Researcher: The target is the mRNA interferase YafQ from Bacteroidota: MFEVVFTGTFKKDYKRCIKHRLGISALDELIKQLEKTGTVPRTNKPHLLSGNLSGYWECHVKPDWLLIWLKDETNKVITLVGTGTHFDLFR

The starting binder is a nanobody: EVQLVESGGGLVQPGGSLTLSCAASGFTISNAIMAWYRQAPGKKRELVAPIDDDGDIDYMKSVKGRFTISRDNAKNSVYLQMNSLRAEDTAVYYCAAHLLLTFTGYWGQGTLVTVSS

The two are predicted to dock like this:
Amino acid sequence: MFEVVFTGTFKKDYKRCIKHRLGISALDELIKQLEKTGTVPRTNKPHLLSGNLSGYWECHVKPDWLLIWLKDETNKVITLVGTGTHFDLFR
Amino acid sequence: EVQLVESGGGLVQPGGSLTLSCAASGFTISNAIMAWYRQAPGKKRELVAPIDDDGDIDYMKSVKGRFTISRDNAKNSVYLQMNSLRAEDTAVYYCAAHLLLTFTGYWGQGTLVTVSS
């Protein structure tokens, strides 16, 4: 099991996803799986990011909806750092 | 055990008002995003208004200016004041909680609001 924590930026993103009516239960289910196993299903296409987000993980909650996290395997901690549509995350 | 219990629904004439209440137990609402949803017969459930832990609110377009969501953390309750009611506001209204620490959503059983002359 992993401890799941989140940044202030993630909290704001999460609230935005609710306001934009994205269907928050899909994200909640993936967060629960990250807590349980430290991973998400392959169908959510998890991968490592490059560039200024090198070392961070990304997956698709839905085709247009991303989740970004940092994983500390040694301490069993997952830090949720961002979520939302590509436009909302990279605008 | 987390529970959300709605009350205050009923029959009202067009132009009338109702206040819905939602009492939470098993958690404190201070760290939750609270919301009212509604579902009319044959329609999908829609988000009427969320109110977050900082008090930030976002009304759906058709209710803005007529409905007011509020929270009372001391009473562990959320309210929806519905004014200038219209026939299209007829629905089952649901209280919902999105718990930020556990990323878990909870729903009440709903309260029926009927707007009819």
């Amino acid at each position: 099991m992993f401890e799941v924590v989140f940044t202030g930026t993630f909290k704001k993103d999460y609230k935005r996803c609710i306001k934009h009516r994205l269907g928050i239960s899909a994200l909640d289910e993936l967060i629960k799986q990250l807590e349980k196993t430290g991973t998400v299903p392959r169908t959510n296409k998890p991968h490592l990011l490059s560039g200024n987000l090198s070392g961070y993980w990304e997956c698709h909650v839905k085709p247009d909806w991303l989740l970004i996290w940092l994983k500390d395997e040694t301490n069993k901690v997952i830090t949720l750092v961002g979520t939302g549509t590509h436009f909302d995350l990279f605008r | 055990e987390v529970q959300l219990v709605e009350s205050g629904g009923g029959l009202v004439q067009p132009g009338g008002s109702l206040t819905l209440s939602c009492a939470a137990s098993g958690f404190t609402i201070s760290n939750a995003i609270m919301a009212w949803y509604r579902q009319a017969p044959g329609k999908k459930r829609e988000l009427v208004a969320p109110i977050d832990d900082d008090g930030d609110i976002d009304y759906m377009k058709s209710v803005k200016g007529r409905f007011t969501i509020s929270r009372d953390n001391a009473k562990n309750s959320v309210y929806l004041q519905m004014n200038s009611l219209r026939a299209e506001d007829t629905a089952v209204y649901y209280c919902a909680a999105h718990l930020l620490l556990t990323f878990t959503g909870y729903w009440g059983q709903g309260t029926l609001v009927t707007v009819s002359s």

How does it sit on the target?

Modeller: The structures and all effects on binding are a computational model's estimates, not measurements. Numbering runs sequentially along each chain, without an antibody scheme.

The binder's CDR2 aspartates, at 52, 53, 54, 56 and 58, form salt bridges across a basic patch of target Lys11, Lys15, Lys19 and Arg21. Binder Ile33, Leu47, Pro50 and His98 gather around Ile18 on a target helix. In CDR3, Phe103 rests against target Phe6, Phe10, Tyr14, Ile31 and Leu80.

Researcher: Could mutating binder histidine 98 to leucine weaken the interaction?

Modeller: Yes, it is predicted to. This CDR3 histidine lies against target Ile18, whereas leucine meets Tyr14 instead. The more hydrophobic side chain apparently does not make up for the lost contact.

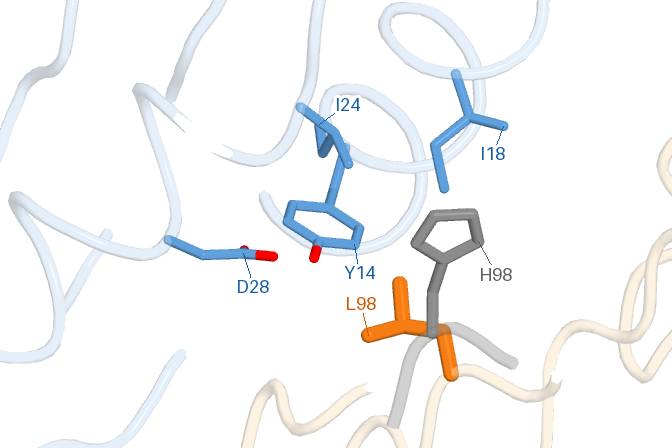
Histidine 98 to leucine near target Tyr14 and Ile18, with the old side chain gray, the new one orange and target residues blue. The close-ups each come from a single predicted structure, whose polar contacts are dashed; the text counts only contacts that most of the models share.

Researcher: Would I regret ordering isoleucine 33 to arginine?

Modeller: Probably; predicted binding gets far worse. This CDR1 isoleucine contacts target Tyr14, Lys15 and Ile18, and with arginine the binder cannot be placed reliably. A long, positive side chain plausibly fits badly beside a lysine and a hydrophobic surface.

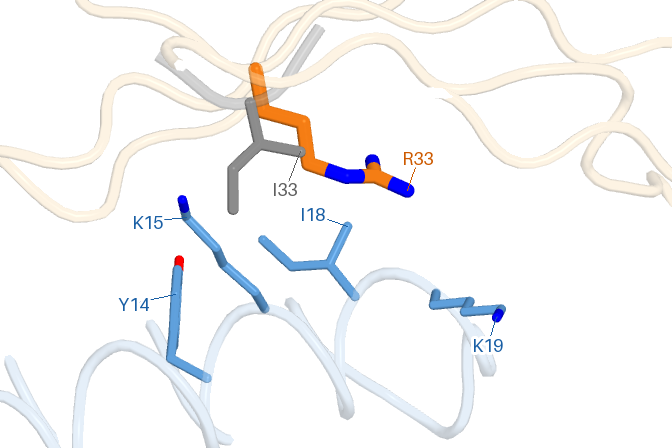
Isoleucine 33 to arginine, with target Tyr14, Lys15, Ile18 and Lys19.

Researcher: Does glycine 105 to alanine gain or lose affinity?

Modeller: It gains predicted affinity and becomes the parent, the design on which further mutations are made. The CDR3 glycine only grazes target Asp28, and alanine has no lasting target contact, so contacts do not explain the gain. Alanine may restrain the loop's backbone.

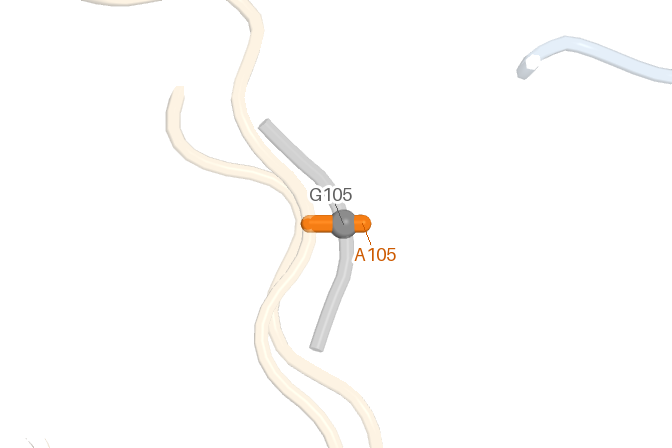
Glycine 105 to alanine, with no target residue close enough to draw.

Researcher: Is binding preserved, improved or reduced after phenylalanine 103 to lysine?

Modeller: Greatly reduced, in the prediction. The ring sits against the target's hydrophobic cluster around Phe6, Phe10 and Tyr14, while the lysine variant has no dependable placement. Burying a charge there is probably costly.

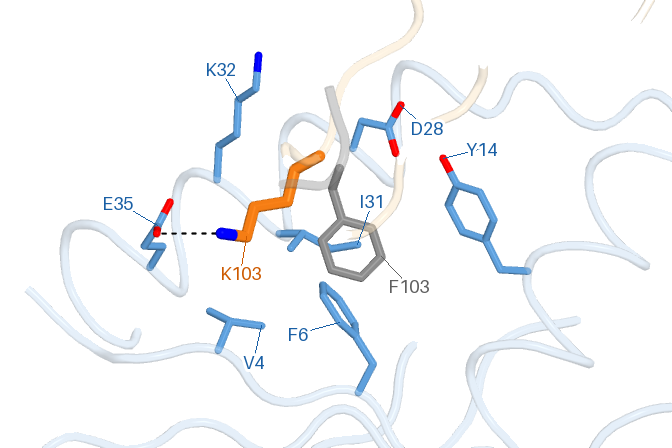
Phenylalanine 103 to lysine, with target Phe6, Tyr14, Asp28 and Ile31.

Researcher: Could aspartate 54 to tryptophan boost binding?

Modeller: No, it is expected to reduce it. A CDR2 salt bridge to target Lys15 gives way to a glancing touch, so the large ring seems to offer little in exchange for the charge.

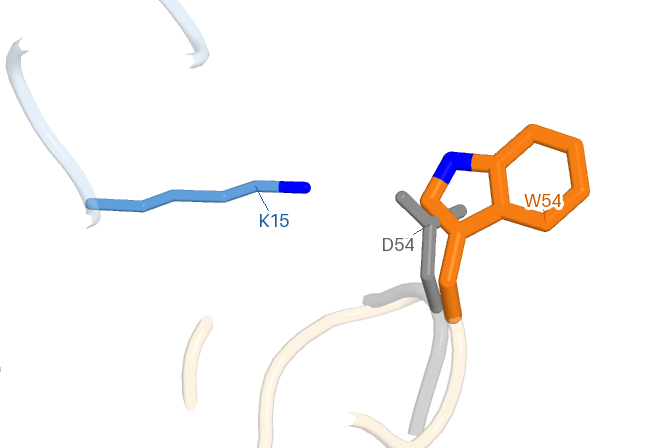
Aspartate 54 to tryptophan, with target Lys15.

Researcher: Is the isoleucine 33 to glutamate variant a stronger binder than the parent?

Modeller: No, it is modelled as far weaker. Isoleucine lies against target Tyr14 and Ile18; with glutamate, the complex is uncertain. Both charges fare badly here, suggesting that this spot needs a neutral side chain despite the lysines nearby.

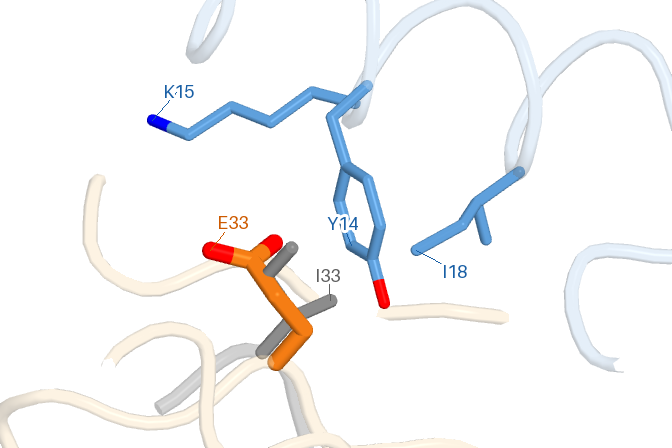
Isoleucine 33 to glutamate, with target Tyr14, Lys15 and Ile18.

Researcher: Could leucine 101 to threonine weaken the interaction?

Modeller: Unlikely; it is predicted to strengthen it, and joins Ala105 in the parent. Neither residue at this CDR3 position holds a target contact, but neighbouring Leu100 now reaches target Phe6. The benefit may come indirectly, through the loop's shape.

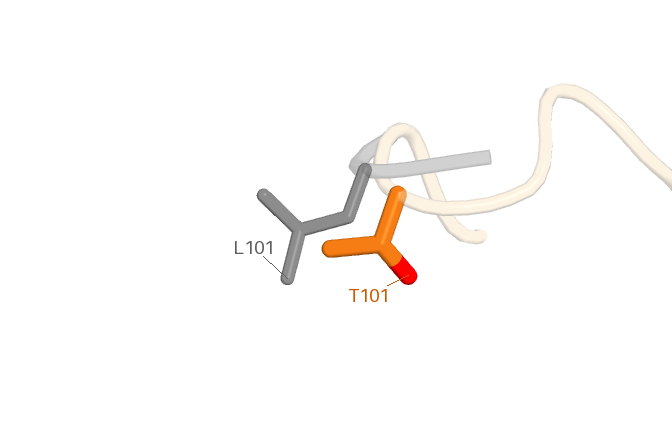
Leucine 101 to threonine, with no target residue near enough to show.

Researcher: Is tyrosine 59 to aspartate a mutation I'd regret?

Modeller: Probably; computed binding falls sharply. The CDR2 tyrosine only brushes target Arg21, and aspartate makes no consistent contact. However, binder framework residue Leu47 shifts to target Lys19, losing its packing with Ile18 and Arg21 and its backbone hydrogen bond to Arg21. Tyr59 may therefore support this edge of the interface.

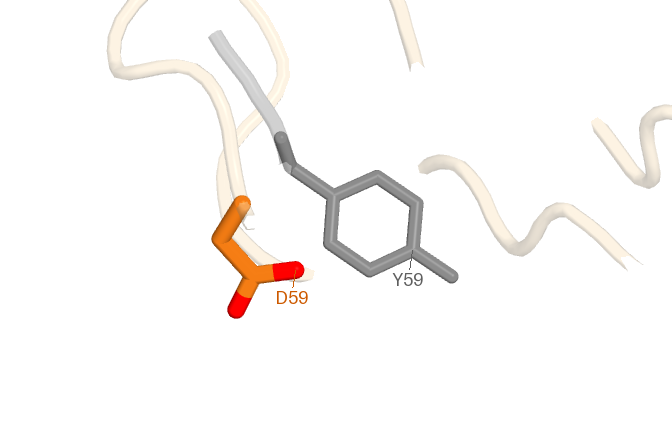
Tyrosine 59 to aspartate, with the old binder laid onto the new pose and no target residue close enough to draw.

Researcher: Does aspartate 53 to tyrosine gain or lose affinity?

Modeller: It loses a great deal of predicted affinity. This CDR2 aspartate bridges to both target Lys11 and Lys15. Tyrosine lies against both and hydrogen-bonds to the Lys11 backbone, while binder Asp56 picks up a salt bridge to Lys15. These additions apparently cannot replace the original charge pairing.

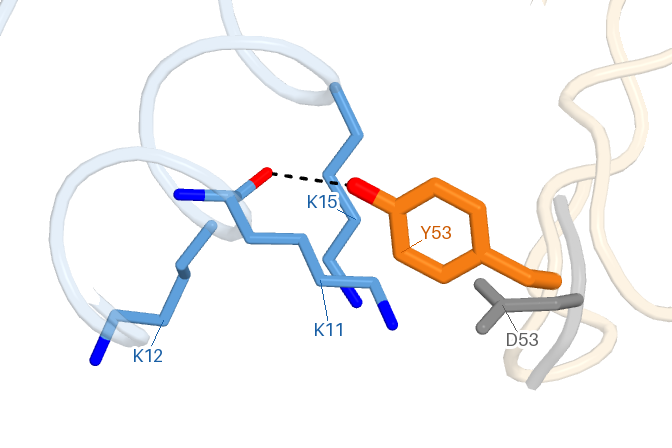
Aspartate 53 to tyrosine, with target Lys11, Lys12 and Lys15.

Researcher: Does aspartate 56 to glutamate preserve, improve or reduce binding?

Modeller: Predicted binding is preserved, and the parent keeps aspartate. Either acid pairs with target Lys19, so this CDR2 position seems to tolerate extra length. Binder Asp58 adds a backbone hydrogen bond to target Arg21, without evident benefit.

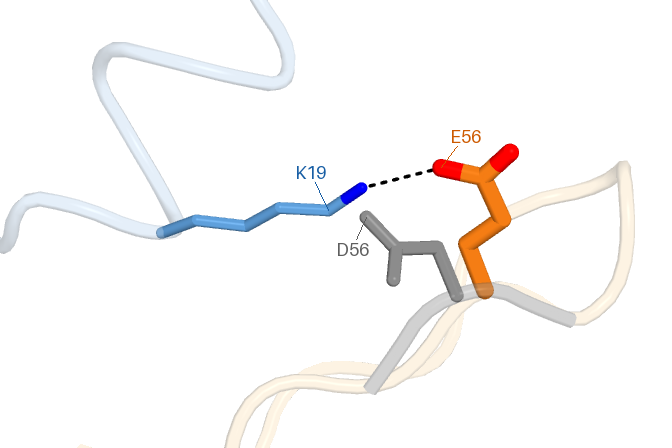
Aspartate 56 to glutamate, with target Lys19.

Researcher: Could phenylalanine 103 to lysine boost binding now that the parent carries Thr101?

Modeller: No, modelled binding again drops steeply. In this parent the ring touches target Asp28 as well as the hydrophobic cluster. Even with that acid nearby, lysine yields no trustworthy pose.

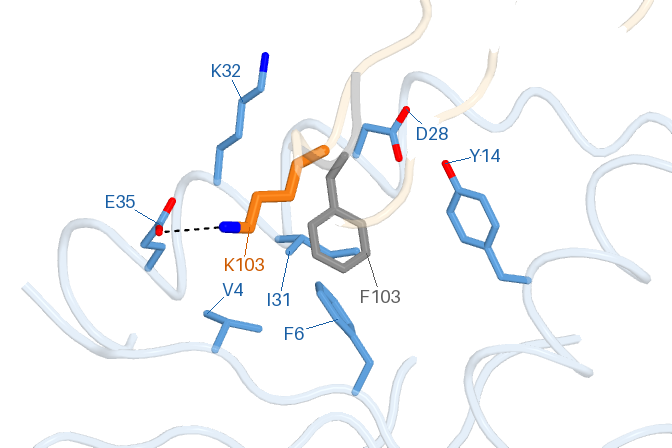
Phenylalanine 103 to lysine, with target Phe6, Tyr14, Asp28 and Ile31.

Researcher: Is the phenylalanine 103 to tyrosine variant stronger than the parent?

Modeller: No, it is predicted to be about equivalent, so phenylalanine stays. Tyrosine keeps target Phe6, Phe10 and Tyr14 but gives up Asp28, Ile31 and Leu80. Binder Leu100 also leaves target Phe6, and binder Thr104 loses its hydrogen bond to target Lys32. A ring among the target's aromatics may be what matters most.

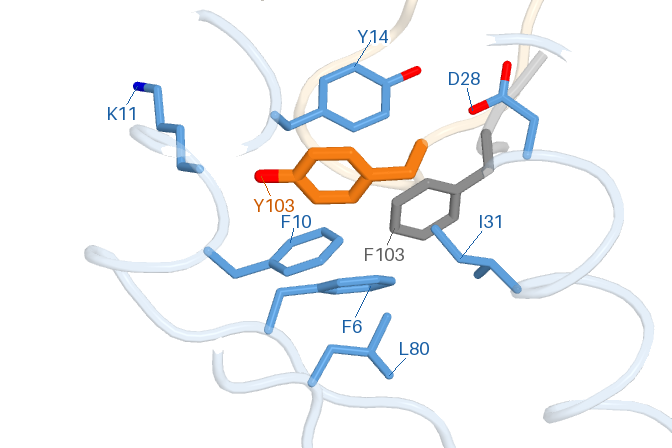
Phenylalanine 103 to tyrosine, with target Phe6, Phe10, Tyr14, Ile31 and Leu80.

Researcher: Could aspartate 52 to leucine weaken the interaction?

Modeller: Yes, that is the prediction. Leucine rests against target Lys15 and Lys19 but cannot make aspartate's salt bridge to Lys15, and binder Asp54 loses its own bridge too. This part of CDR2 seems to work as a charged network that packing does not replace.

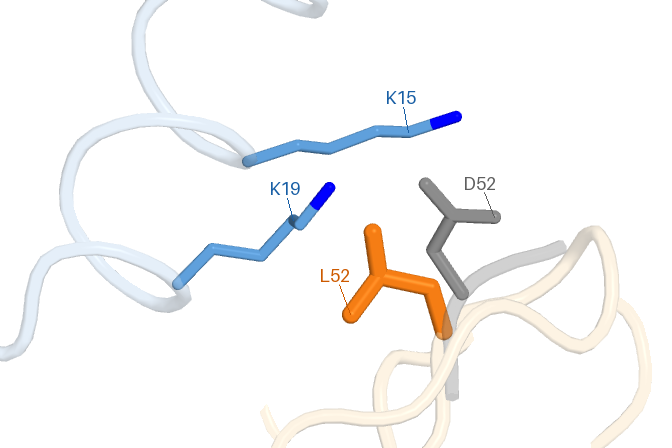
Aspartate 52 to leucine, with target Lys15 and Lys19.

Researcher: Would I regret ordering aspartate 58 to lysine?

Modeller: Not really; expected binding is about unchanged, and the parent stays. The salt bridge to target Arg21 disappears, but lysine still lies along target Lys19 and makes a backbone hydrogen bond to Arg21. Binder Pro50 also reaches Lys19. Charge appears less important at this end of CDR2.

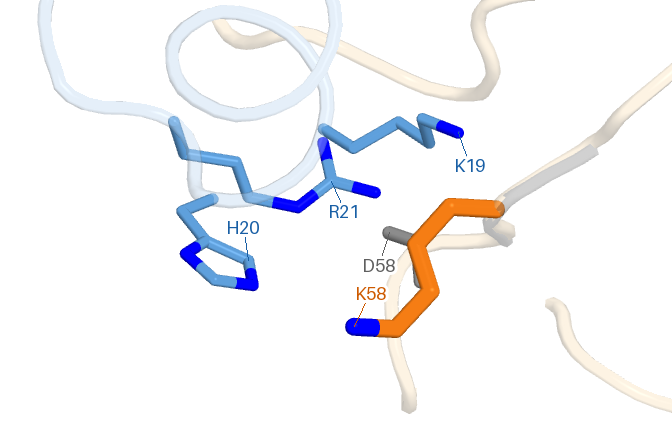
Aspartate 58 to lysine, with target Lys19, His20 and Arg21.

Researcher: Does phenylalanine 103 to isoleucine gain or lose affinity?

Modeller: It suffers a large predicted loss. Isoleucine retains only target Phe6, Phe10 and Tyr14, just as tyrosine does, so a flat aromatic shape probably matters beyond hydrophobicity. Other contacts slip too: binder Ile33 leaves target Tyr14, and binder Asp53 loses its salt bridge to target Lys11.

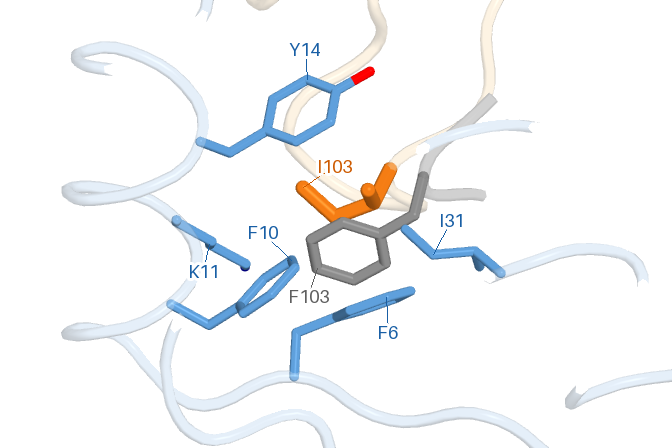
Phenylalanine 103 to isoleucine, with the old binder laid onto the new pose, beside target Phe6, Phe10 and Tyr14.

Researcher: Is binding preserved, improved or reduced after isoleucine 33 to valine?

Modeller: Greatly improved, as modelled, and valine enters the parent. One carbon shorter, it keeps target Lys15 and Ile18 and lets go of Tyr14. Binder Pro50 and Leu100 gain contacts with target Lys19 and Lys15 respectively, and binder Asp58 adds a backbone hydrogen bond to Arg21. Meanwhile, CDR3 gives up some contacts with target Phe6, Asp28 and Lys32. The smaller side chain may let the binder settle better against the helix.

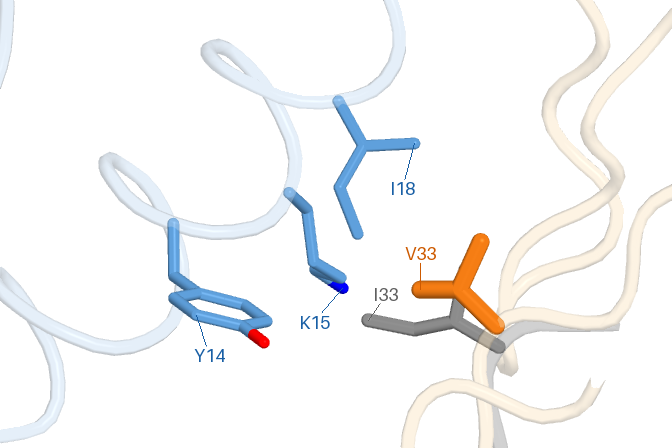
Isoleucine 33 to valine, with target Tyr14, Lys15 and Ile18.

Researcher: Could valine 33 to glutamine boost binding?

Modeller: No, this step is predicted to reduce it. Both residues touch target Lys15 and Ile18, so the contacts alone do not explain it. A longer, polar side chain may suit that surface less well than compact valine.

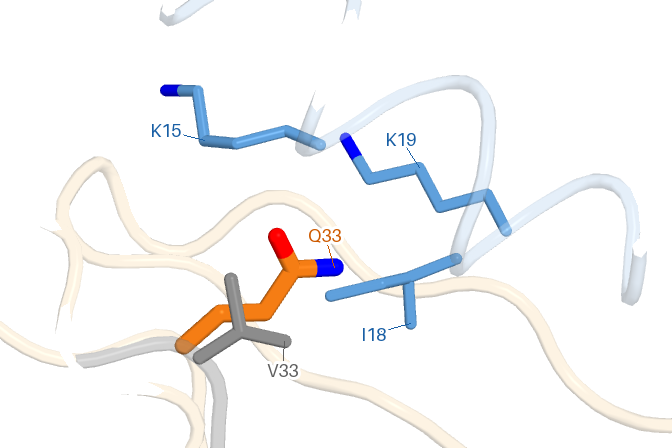
Valine 33 to glutamine, with target Lys15, Ile18 and Lys19.

Researcher: Which design comes out best overall?

Modeller: The one combining glycine 105 to alanine, leucine 101 to threonine and isoleucine 33 to valine. It is predicted to bind far better than the start, with a confidently modelled interface.

Its sequence is: EVQLVESGGGLVQPGGSLTLSCAASGFTISNAVMAWYRQAPGKKRELVAPIDDDGDIDYMKSVKGRFTISRDNAKNSVYLQMNSLRAEDTAVYYCAAHLLTTFTAYWGQGTLVTVSS

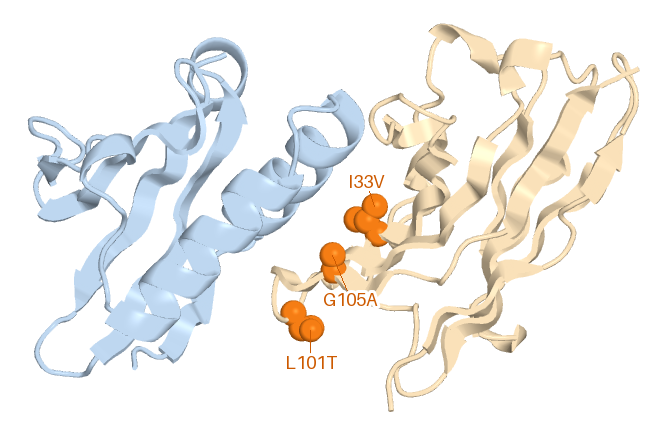
The final complex, with the target pale blue, the binder pale orange and side chains that differ from the start as orange spheres.

Researcher: What does this target want from a binder?

Modeller: The predictions favor an aromatic ring at binder position 103, facing target Phe6, Phe10 and Tyr14, and a compact, nonpolar valine at 33, against target Lys15 and Ile18. They favor aspartates at 52, 53 and 54 to meet the target's lysines, while 56 accepts either acid and 58 tolerates charge reversal. In supporting roles they prefer His98, along with Tyr59, Thr101 and Ala105, which matter despite little or no direct contact.

They argue against either charge at 33, lysine or isoleucine at 103, aspartate at 59, and trading the salt bridges at 52 to 54 for hydrophobic bulk.